# A nanobody against HypB

HypB is a bacterial protein that helps deliver nickel to hydrogenases. The site considered here is largely helical, with nonpolar side chains lying among charged ones.

Target sequence: MHRTAVKKVVLEGVLDANDALAQANRQAFDHAGNFVVNMMSSPGAGKTALLEHTLDRTLGKVRIGVLEGDVQTTLDADRLARFHAPIVQVNTGAGFGGECHLDANMVRSGLAELPLHDIDVLVIENVGNLVCPAEFKVGEDVRVMVYAITEGEEKPLKYPLMFRSADLVLVNKMDLLPHLHFDLEKFLRNLDAVNPGVERILTSAATGRGVDEWCSWLTGRHKD

Starting nanobody: EVQLVESGGGLVQPGGSLRLSCAASGSISSIKSKAWYRQAPGKGRELVAGIVLRDFTIYADSVKGRFTISRDNAKNTLYLQMNSLRPEDTAVYYCAFGRLGSLDEDDFDYWGQGTLVTVSS

Predicted structure:
Amino acid sequence: MHRTAVKKVVLEGVLDANDALAQANRQAFDHAGNFVVNMMSSPGAGKTALLEHTLDRTLGKVRIGVLEGDVQTTLDADRLARFHAPIVQVNTGAGFGGECHLDANMVRSGLAELPLHDIDVLVIENVGNLVCPAEFKVGEDVRVMVYAITEGEEKPLKYPLMFRSADLVLVNKMDLLPHLHFDLEKFLRNLDAVNPGVERILTSAATGRGVDEWCSWLTGRHKD
Amino acid sequence: EVQLVESGGGLVQPGGSLRLSCAASGSISSIKSKAWYRQAPGKGRELVAGIVLRDFTIYADSVKGRFTISRDNAKNTLYLQMNSLRPEDTAVYYCAFGRLGSLDEDDFDYWGQGTLVTVSS
Repeated sequence: MHRTAVKKVVLEGVLDANDALAQANRQAFDHAGNFVVNMMSSPGAGKTALLEHTLDRTLGKVRIGVLEGDVQTTLDADRLARFHAPIVQVNTGAGFGGECHLDANMVRSGLAELPLHDIDVLVIENVGNLVCPAEFKVGEDVRVMVYAITEGEEKPLKYPLMFRSADLVLVNKMDLLPHLHFDLEKFLRNLDAVNPGVERILTSAATGRGVDEWCSWLTGRHKD
Repeated sequence: EVQLVESGGGLVQPGGSLRLSCAASGSISSIKSKAWYRQAPGKGRELVAGIVLRDFTIYADSVKGRFTISRDNAKNTLYLQMNSLRPEDTAVYYCAFGRLGSLDEDDFDYWGQGTLVTVSS
């Protein structure tokens, strides 16, 4: 149990230790030739479904590995297993300090279970949360934010660190637009206010909209 | 627990300046967001400016370029420098601290009592 003053010291030390481990992860990725994506999202945004499409469309072309962060269950890892990609799961609720995010130590613990030298692109599927994951670097090359339009237009202003940190935003569940009062132009203005000019792709895992564009973005950022 | 006390409000002419201060007592080591909100008579409370974590700042469009949020960690104090004040800036100004990295009004844990700013000729 930590008192308030002890928590301040522990938090600063945790962030310093996280950055050191993130750098160590970075070095391991560089040595193995991995391009690493930290895939972040709002809750229920459809990350796993988009990742299923990604594995399917890149099969035989780009070797993708997955590190799956999940709070209490293996359900997301089980869905991805049929694609025969290297997959490891790290349960963020068991024995780790953060239930709402992956930190660099959690990622490092999962790396021992992955054949990094056989992977071109490592996708870290982070916990679906708009706050906590943005705080911790894990050694990734890029951050990709999956955002479902069901969350409305205002979240970039309410959770600015998450949106500011993204290198690409996948605006997902576009198939639902006819059934929602969602003002896409307003959302994009709010996003630009926080992260000017950030790349965005309109996607739907249900219809396949934008998935080829996303896969092309991913393979284009991979070192050939 | 954190207690917040605002000061620096008052009556000022259009075009004038004020500096608001928010003194925090108690432990703020877990605070990840700090903000100024304001509430004009008959209106809802709105974000004026916020700081998330160390240095990411957000300003409402209506105050951008005129107001500056800042902090002094040694004094546990949050500031709002308000320049080129307009009658529309008349409101009660509140500071808020939150343990989440969020600027959603509902996610703030601690609020001050407010300080009145009146901009009138």

Residues are numbered sequentially along each chain, not by an antibody scheme. All structures and binding effects here come from computation, not experiment.

The site includes HypB's helical Leu157, Lys158, Pro160, Leu161, Arg164 and Glu135, and the loop residues Val131 and Tyr159. Each mutant is made from, and compared with, the best design so far, called the incumbent. Replacements are always in the nanobody, and the residues they touch belong to HypB.

## Phe56 to Ile, Gly101 to Ala, Ser102 to Ala

In CDR2, Phe56 rests on Pro160, Arg164 and Val194. In CDR3, Gly101 grazes Val131 and Glu135, while Ser102 lies against Tyr159 and hydrogen-bonds to the Lys158 backbone. What does replacing all three do?

It is predicted to stabilize the complex greatly, and this mutant becomes the incumbent. Ile56 trades Val194 for Leu161, Ala101 also brushes Leu161, and nanobody Ile58 reaches Leu157. Ala102 keeps Tyr159 without the hydrogen bond. Better nonpolar packing may explain the gain, though no single replacement can claim it.

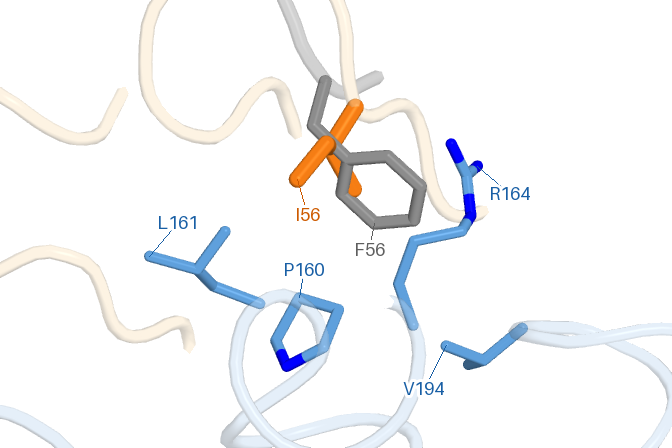
Phe56 to Ile beside Pro160, Leu161, Arg164 and Val194, with the old side chain gray, the new one orange and target residues blue. These views use one predicted model apiece and draw its polar contacts as dashes; the text counts only contacts that most of the models share.

## Lys32 to Tyr, Leu53 to Trp, Ala102 to Trp

CDR1's Lys32 forms a salt bridge with Glu135, CDR2's Leu53 touches Leu161, and Ala102 meets Tyr159. How do aromatic rings fare here?

They are computed to be highly unfavorable, and no reliable pose emerges. Crowding and the loss of a charge pair are both possible causes.

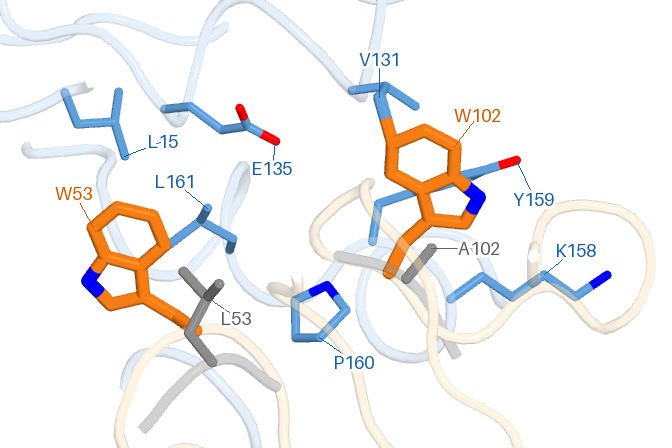
Ala102 to Trp and Leu53 to Trp, with target residues including Tyr159 and Leu161.

## Val52 to Lys

Val52 in CDR2 sits against Pro160. What happens with lysine there?

This replacement alone is predicted to destabilize the complex severely, leaving its arrangement uncertain. A long, charged side chain probably fits poorly against proline's nonpolar ring.

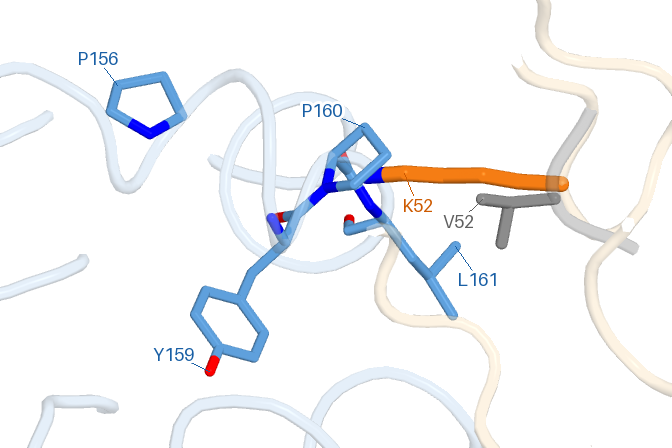
Val52 to Lys, overlaid on the earlier pose, near Pro156, Tyr159, Pro160 and Leu161.

## Asp104 to Ala

CDR3's Asp104 leans on Lys158 and hydrogen-bonds to Tyr159. What follows from removing its carboxylate?

The change is computed to be favorable and is carried forward. Ala104 packs against both residues, nanobody Asp107 now hydrogen-bonds to Tyr159, and framework Leu47 reaches Lys158. The aspartate had no salt bridge with that lysine, so it may have paid for shedding water with little return.

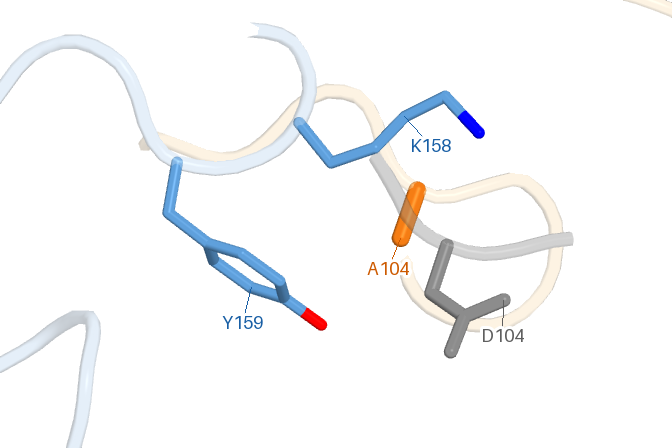
Asp104 to Ala beside Lys158 and Tyr159.

## Ile58 to Tyr, Ala102 to Met, Ala104 to Asp

Ile58 in CDR2 covers Leu157 and Pro160. Both alanines touch Tyr159, and Ala104 also meets Lys158. What do larger side chains do?

The mutant is predicted to destabilize the complex greatly and has no dependable pose. Restoring Asp104 undoes an earlier gain, and added bulk at 58 or 102 may compound the cost.

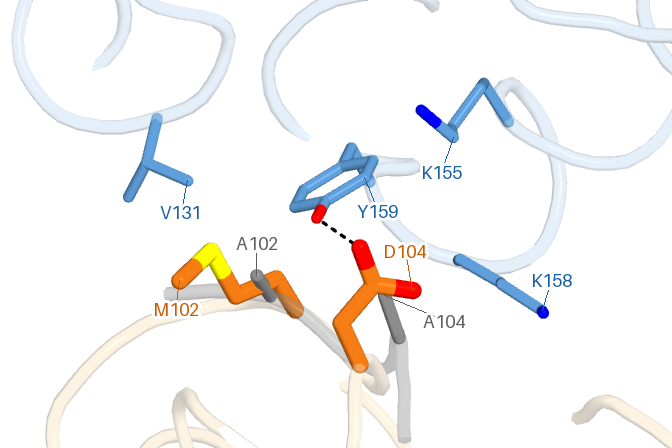
Ala102 to Met and Ala104 to Asp near Val131, Lys155, Lys158 and Tyr159.

## Ser29 to Val, Asp55 to Ser, Ile56 to Asp

CDR1's Ser29 skims Lys7 and CDR2's Asp55 skims Arg164, while Ile56 lies across Pro160, Leu161 and Arg164. How does this reshuffling of charge fare?

It is computed to be very unfavorable. Val29 settles against Lys7, but Ser55 has no lasting contact and Asp56 only grazes Arg164. Losing the nonpolar cover over Pro160 and Leu161 is the likeliest cause.

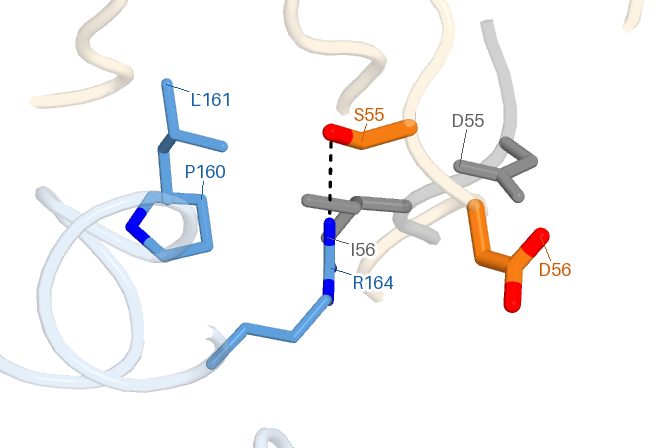
Ile56 to Asp and Asp55 to Ser beside Pro160, Leu161 and Arg164.

## Ser29 to Asn, Leu103 to Tyr

Ser29 has only its faint contact with Lys7. CDR3's Leu103 packs against Lys158, and their backbones share a hydrogen bond. What is the effect of replacing both?

A large destabilization is predicted, with no trustworthy placement of the nanobody. Tyr103 is the stronger suspect, since its ring could push the paired backbones apart.

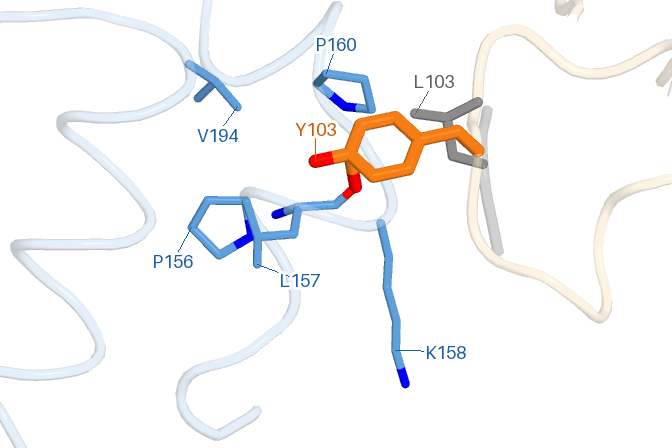
Leu103 to Tyr with Pro156, Leu157, Lys158, Pro160 and Val194.

## Leu53 to Ser, Ala102 to Pro, Ala104 to Leu

These positions touch Leu161, Tyr159, and the Lys158–Tyr159 pair, respectively. How does the complex respond?

The combination is computed to be strongly unfavorable, and the pose is unresolved. Proline restricts the backbone and leucine adds bulk, so either could disturb the neighboring nanobody Leu103.

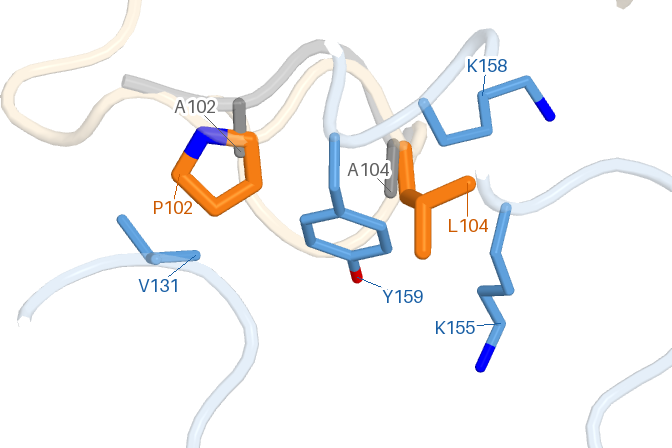
Ala104 to Leu and Ala102 to Pro, overlaid on the earlier pose, near Val131, Lys155, Lys158 and Tyr159.

## Ile58 to Val

Ile58 contacts Leu157 and Pro160. Does one carbon fewer matter?

Predicted stability is essentially unchanged, so the incumbent stays. Valine keeps both contacts, suggesting that the extra carbon contributes little.

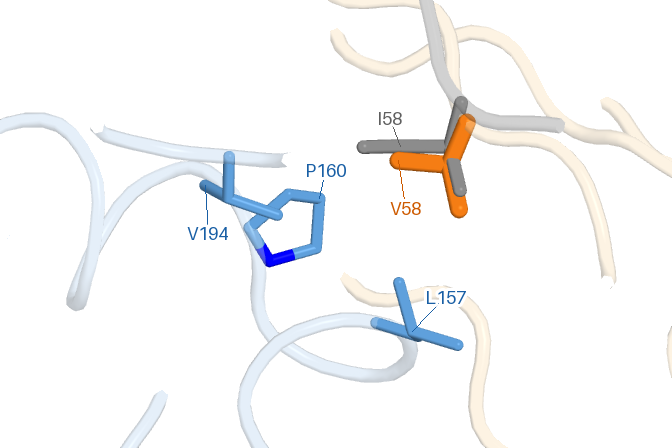
Ile58 to Val beside Leu157, Pro160 and Val194.

## Ile56 to Leu, Phe108 to Leu

Ile56 spans Pro160, Leu161 and Arg164, whereas CDR3's Phe108 has no persistent partner. What do two leucines do?

They are predicted to stabilize the complex, giving a new incumbent. Leu56 keeps the same partners and Leu108 gains none, so the contacts do not explain the improvement.

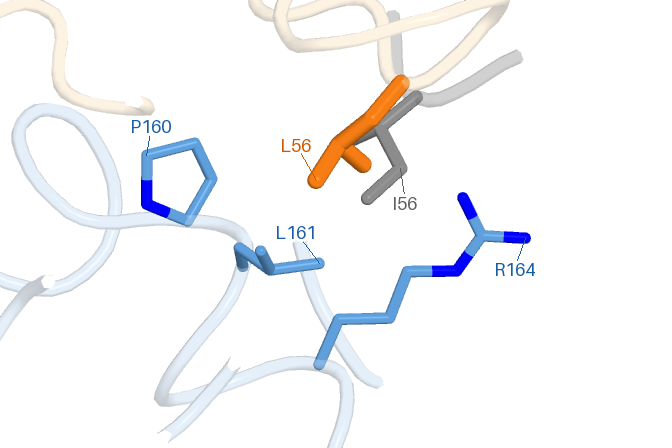
Ile56 to Leu against Pro160, Leu161 and Arg164.

## Leu56 to Val, Ile58 to Asn

Together, Leu56 and Ile58 cover Leu157, Pro160, Leu161 and Arg164. What if one becomes shorter and the other polar?

The result is computed to be highly unfavorable. Val56 loses Leu161. Asn58 keeps its partners and adds a hydrogen bond to the Leu157 backbone, and nanobody Ala101 meets Glu135. These gains apparently cannot repay the reduced nonpolar cover.

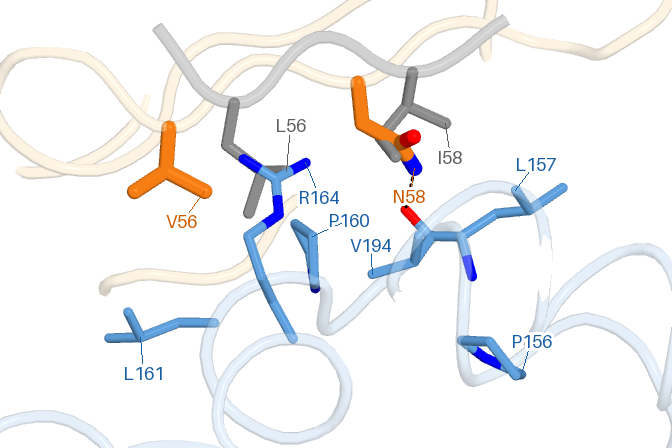
Ile58 to Asn and Leu56 to Val, with target residues including Leu157, Pro160 and Leu161.

## Leu56 to Ile, Ala102 to Asn, Leu108 to Phe

Leu56 lies on Pro160, Leu161 and Arg164, Ala102 on Tyr159, and Leu108 on nothing consistently. What comes of two reversions plus an asparagine?

The set is predicted to destabilize the complex sharply. The replaced positions keep their partners, but nanobody Leu103 loses Pro160, Ala104 loses Lys158, and Asp107 loses its hydrogen bond to Tyr159. The reversions surrender an earlier gain, and Asn102 probably also displaces CDR3.

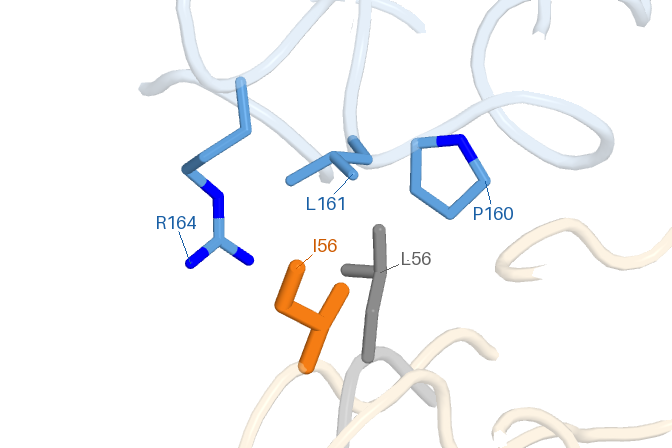
Leu56 to Ile beside Pro160, Leu161 and Arg164.

## Val52 to Ala, Asp107 to Phe

Val52 packs against Pro160, and Asp107 hydrogen-bonds to Tyr159. How does shrinking one and making the other aromatic turn out?

The pair is computed to be unfavorable. Phe107 meets Val131 and Tyr159, nanobody Leu53 gains Pro160 and Arg164, and Ala104 pairs with the Lys158 backbone. However, Ala52 scarcely reaches Pro160, Leu56 leaves Pro160 and Leu161, and Lys32 loses its salt bridge. The interface seems to shift at a net cost.

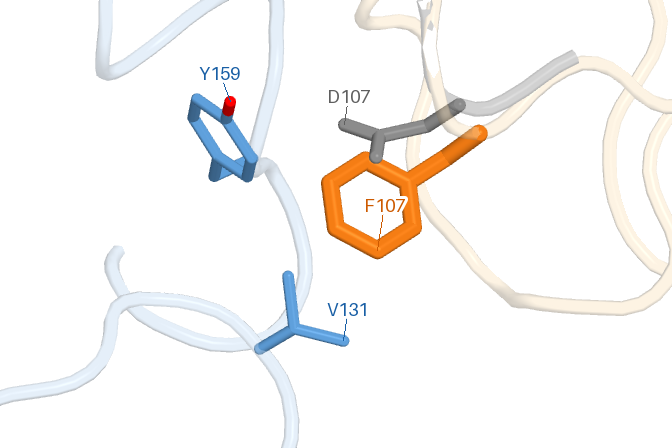
Asp107 to Phe beside Val131 and Tyr159.

## Leu103 to Asp, Ala104 to Gln

Leu103 pairs with the Lys158 backbone and packs against Lys158 and Pro160, while Ala104 touches Lys158 and Tyr159. What do polar side chains do here?

They are predicted to destabilize the complex greatly, and no credible pose remains. Despite its charge, Lys158 may serve mainly as a packing surface through its hydrocarbon stem.

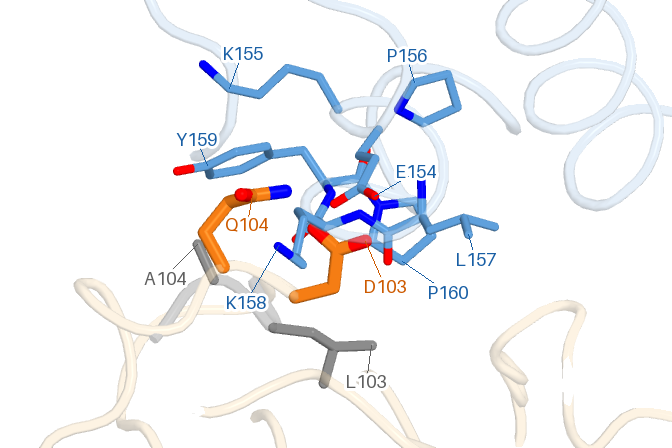
Leu103 to Asp and Ala104 to Gln, overlaid on the earlier pose, with target residues Glu154 through Pro160.

## Ser27 to Thr

Ser27 in CDR1 makes no stable contact. What does an added methyl group change?

The computed effect is neutral, and the incumbent stays. Thr27 merely brushes Thr4, probably too lightly to matter.

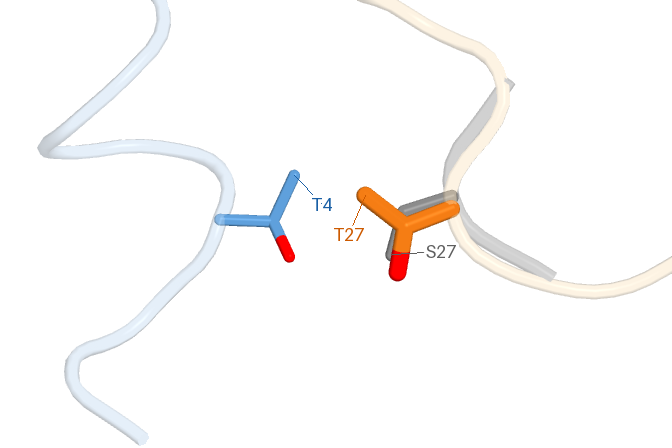
Ser27 to Thr near Thr4, with the old binder overlaid on the new pose.

## Ser29 to Asp, Tyr59 to Phe

Ser29 now has no consistent partner, and CDR2's Tyr59 grazes Leu157. What follows from adding a charge and removing a hydroxyl?

Predicted stability hardly moves, and neither replacement is kept. Asp29 skims Thr4 and Phe59 still skims Leu157, suggesting that both positions are peripheral.

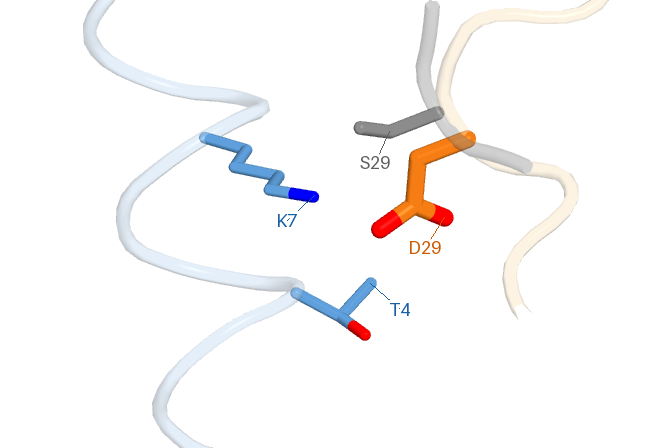
Ser29 to Asp near Thr4 and Lys7.

## Lys32 to Arg, Leu53 to Asn

Lys32 forms its salt bridge with Glu135, and Leu53 rests on Leu161. How do arginine and asparagine compare?

The mutant is computed to be about as favorable as the incumbent, which is retained. Arg32 preserves the salt bridge and hydrogen-bonds to the Val10 backbone, while Asn53 only grazes Leu161. Both changes may be minor, or they may cancel.

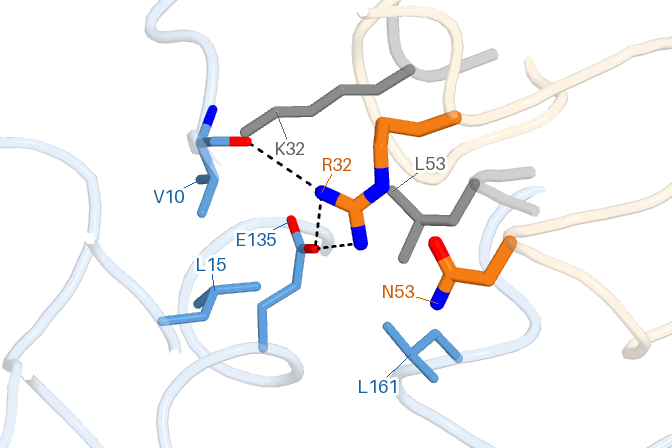
Lys32 to Arg and Leu53 to Asn with Val10, Leu15, Glu135 and Leu161.

## What HypB wants from a binder

The best design carries Phe56 to Leu, Gly101 to Ala, Ser102 to Ala, Asp104 to Ala and Phe108 to Leu. It is predicted to form a far more stable complex than the starting nanobody, with a confidently modelled interface.

Final nanobody: EVQLVESGGGLVQPGGSLRLSCAASGSISSIKSKAWYRQAPGKGRELVAGIVLRDLTIYADSVKGRFTISRDNAKNTLYLQMNSLRPEDTAVYYCAFGRLAALAEDDLDYWGQGTLVTVSS

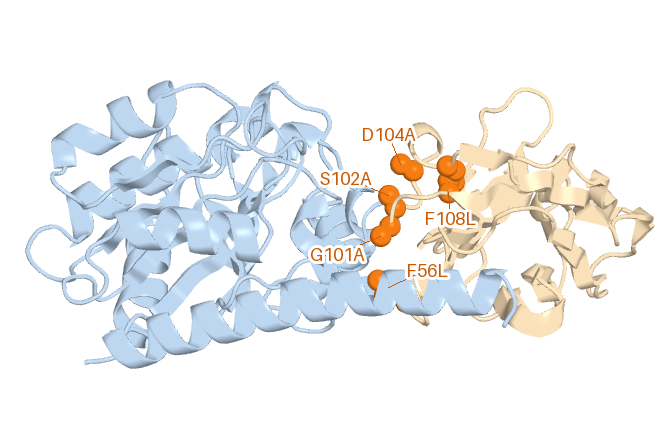
The final complex, with HypB pale blue, the nanobody pale orange and side chains that differ from the start as orange spheres.

The predictions favor aliphatic cover over HypB's Leu157, Pro160 and Leu161, supplied by nanobody Val52, Leu56, and Ile or Val at 58. Against HypB's Lys158 and Tyr159, they favor alanines at 102 and 104 flanking Leu103, with its backbone hydrogen bond. The best design also keeps Asp107 bonded to Tyr159 and a positive charge at 32 facing Glu135. Nanobody positions 27, 29 and 59 appear tolerant.

The predictions argue against lysine at 52 and aspartate at 104. With less certainty, because these replacements came in groups, they also disfavor polar side chains at 56, 58 and 103, aromatic rings at 58 and 103, and larger residues at 102 and 104.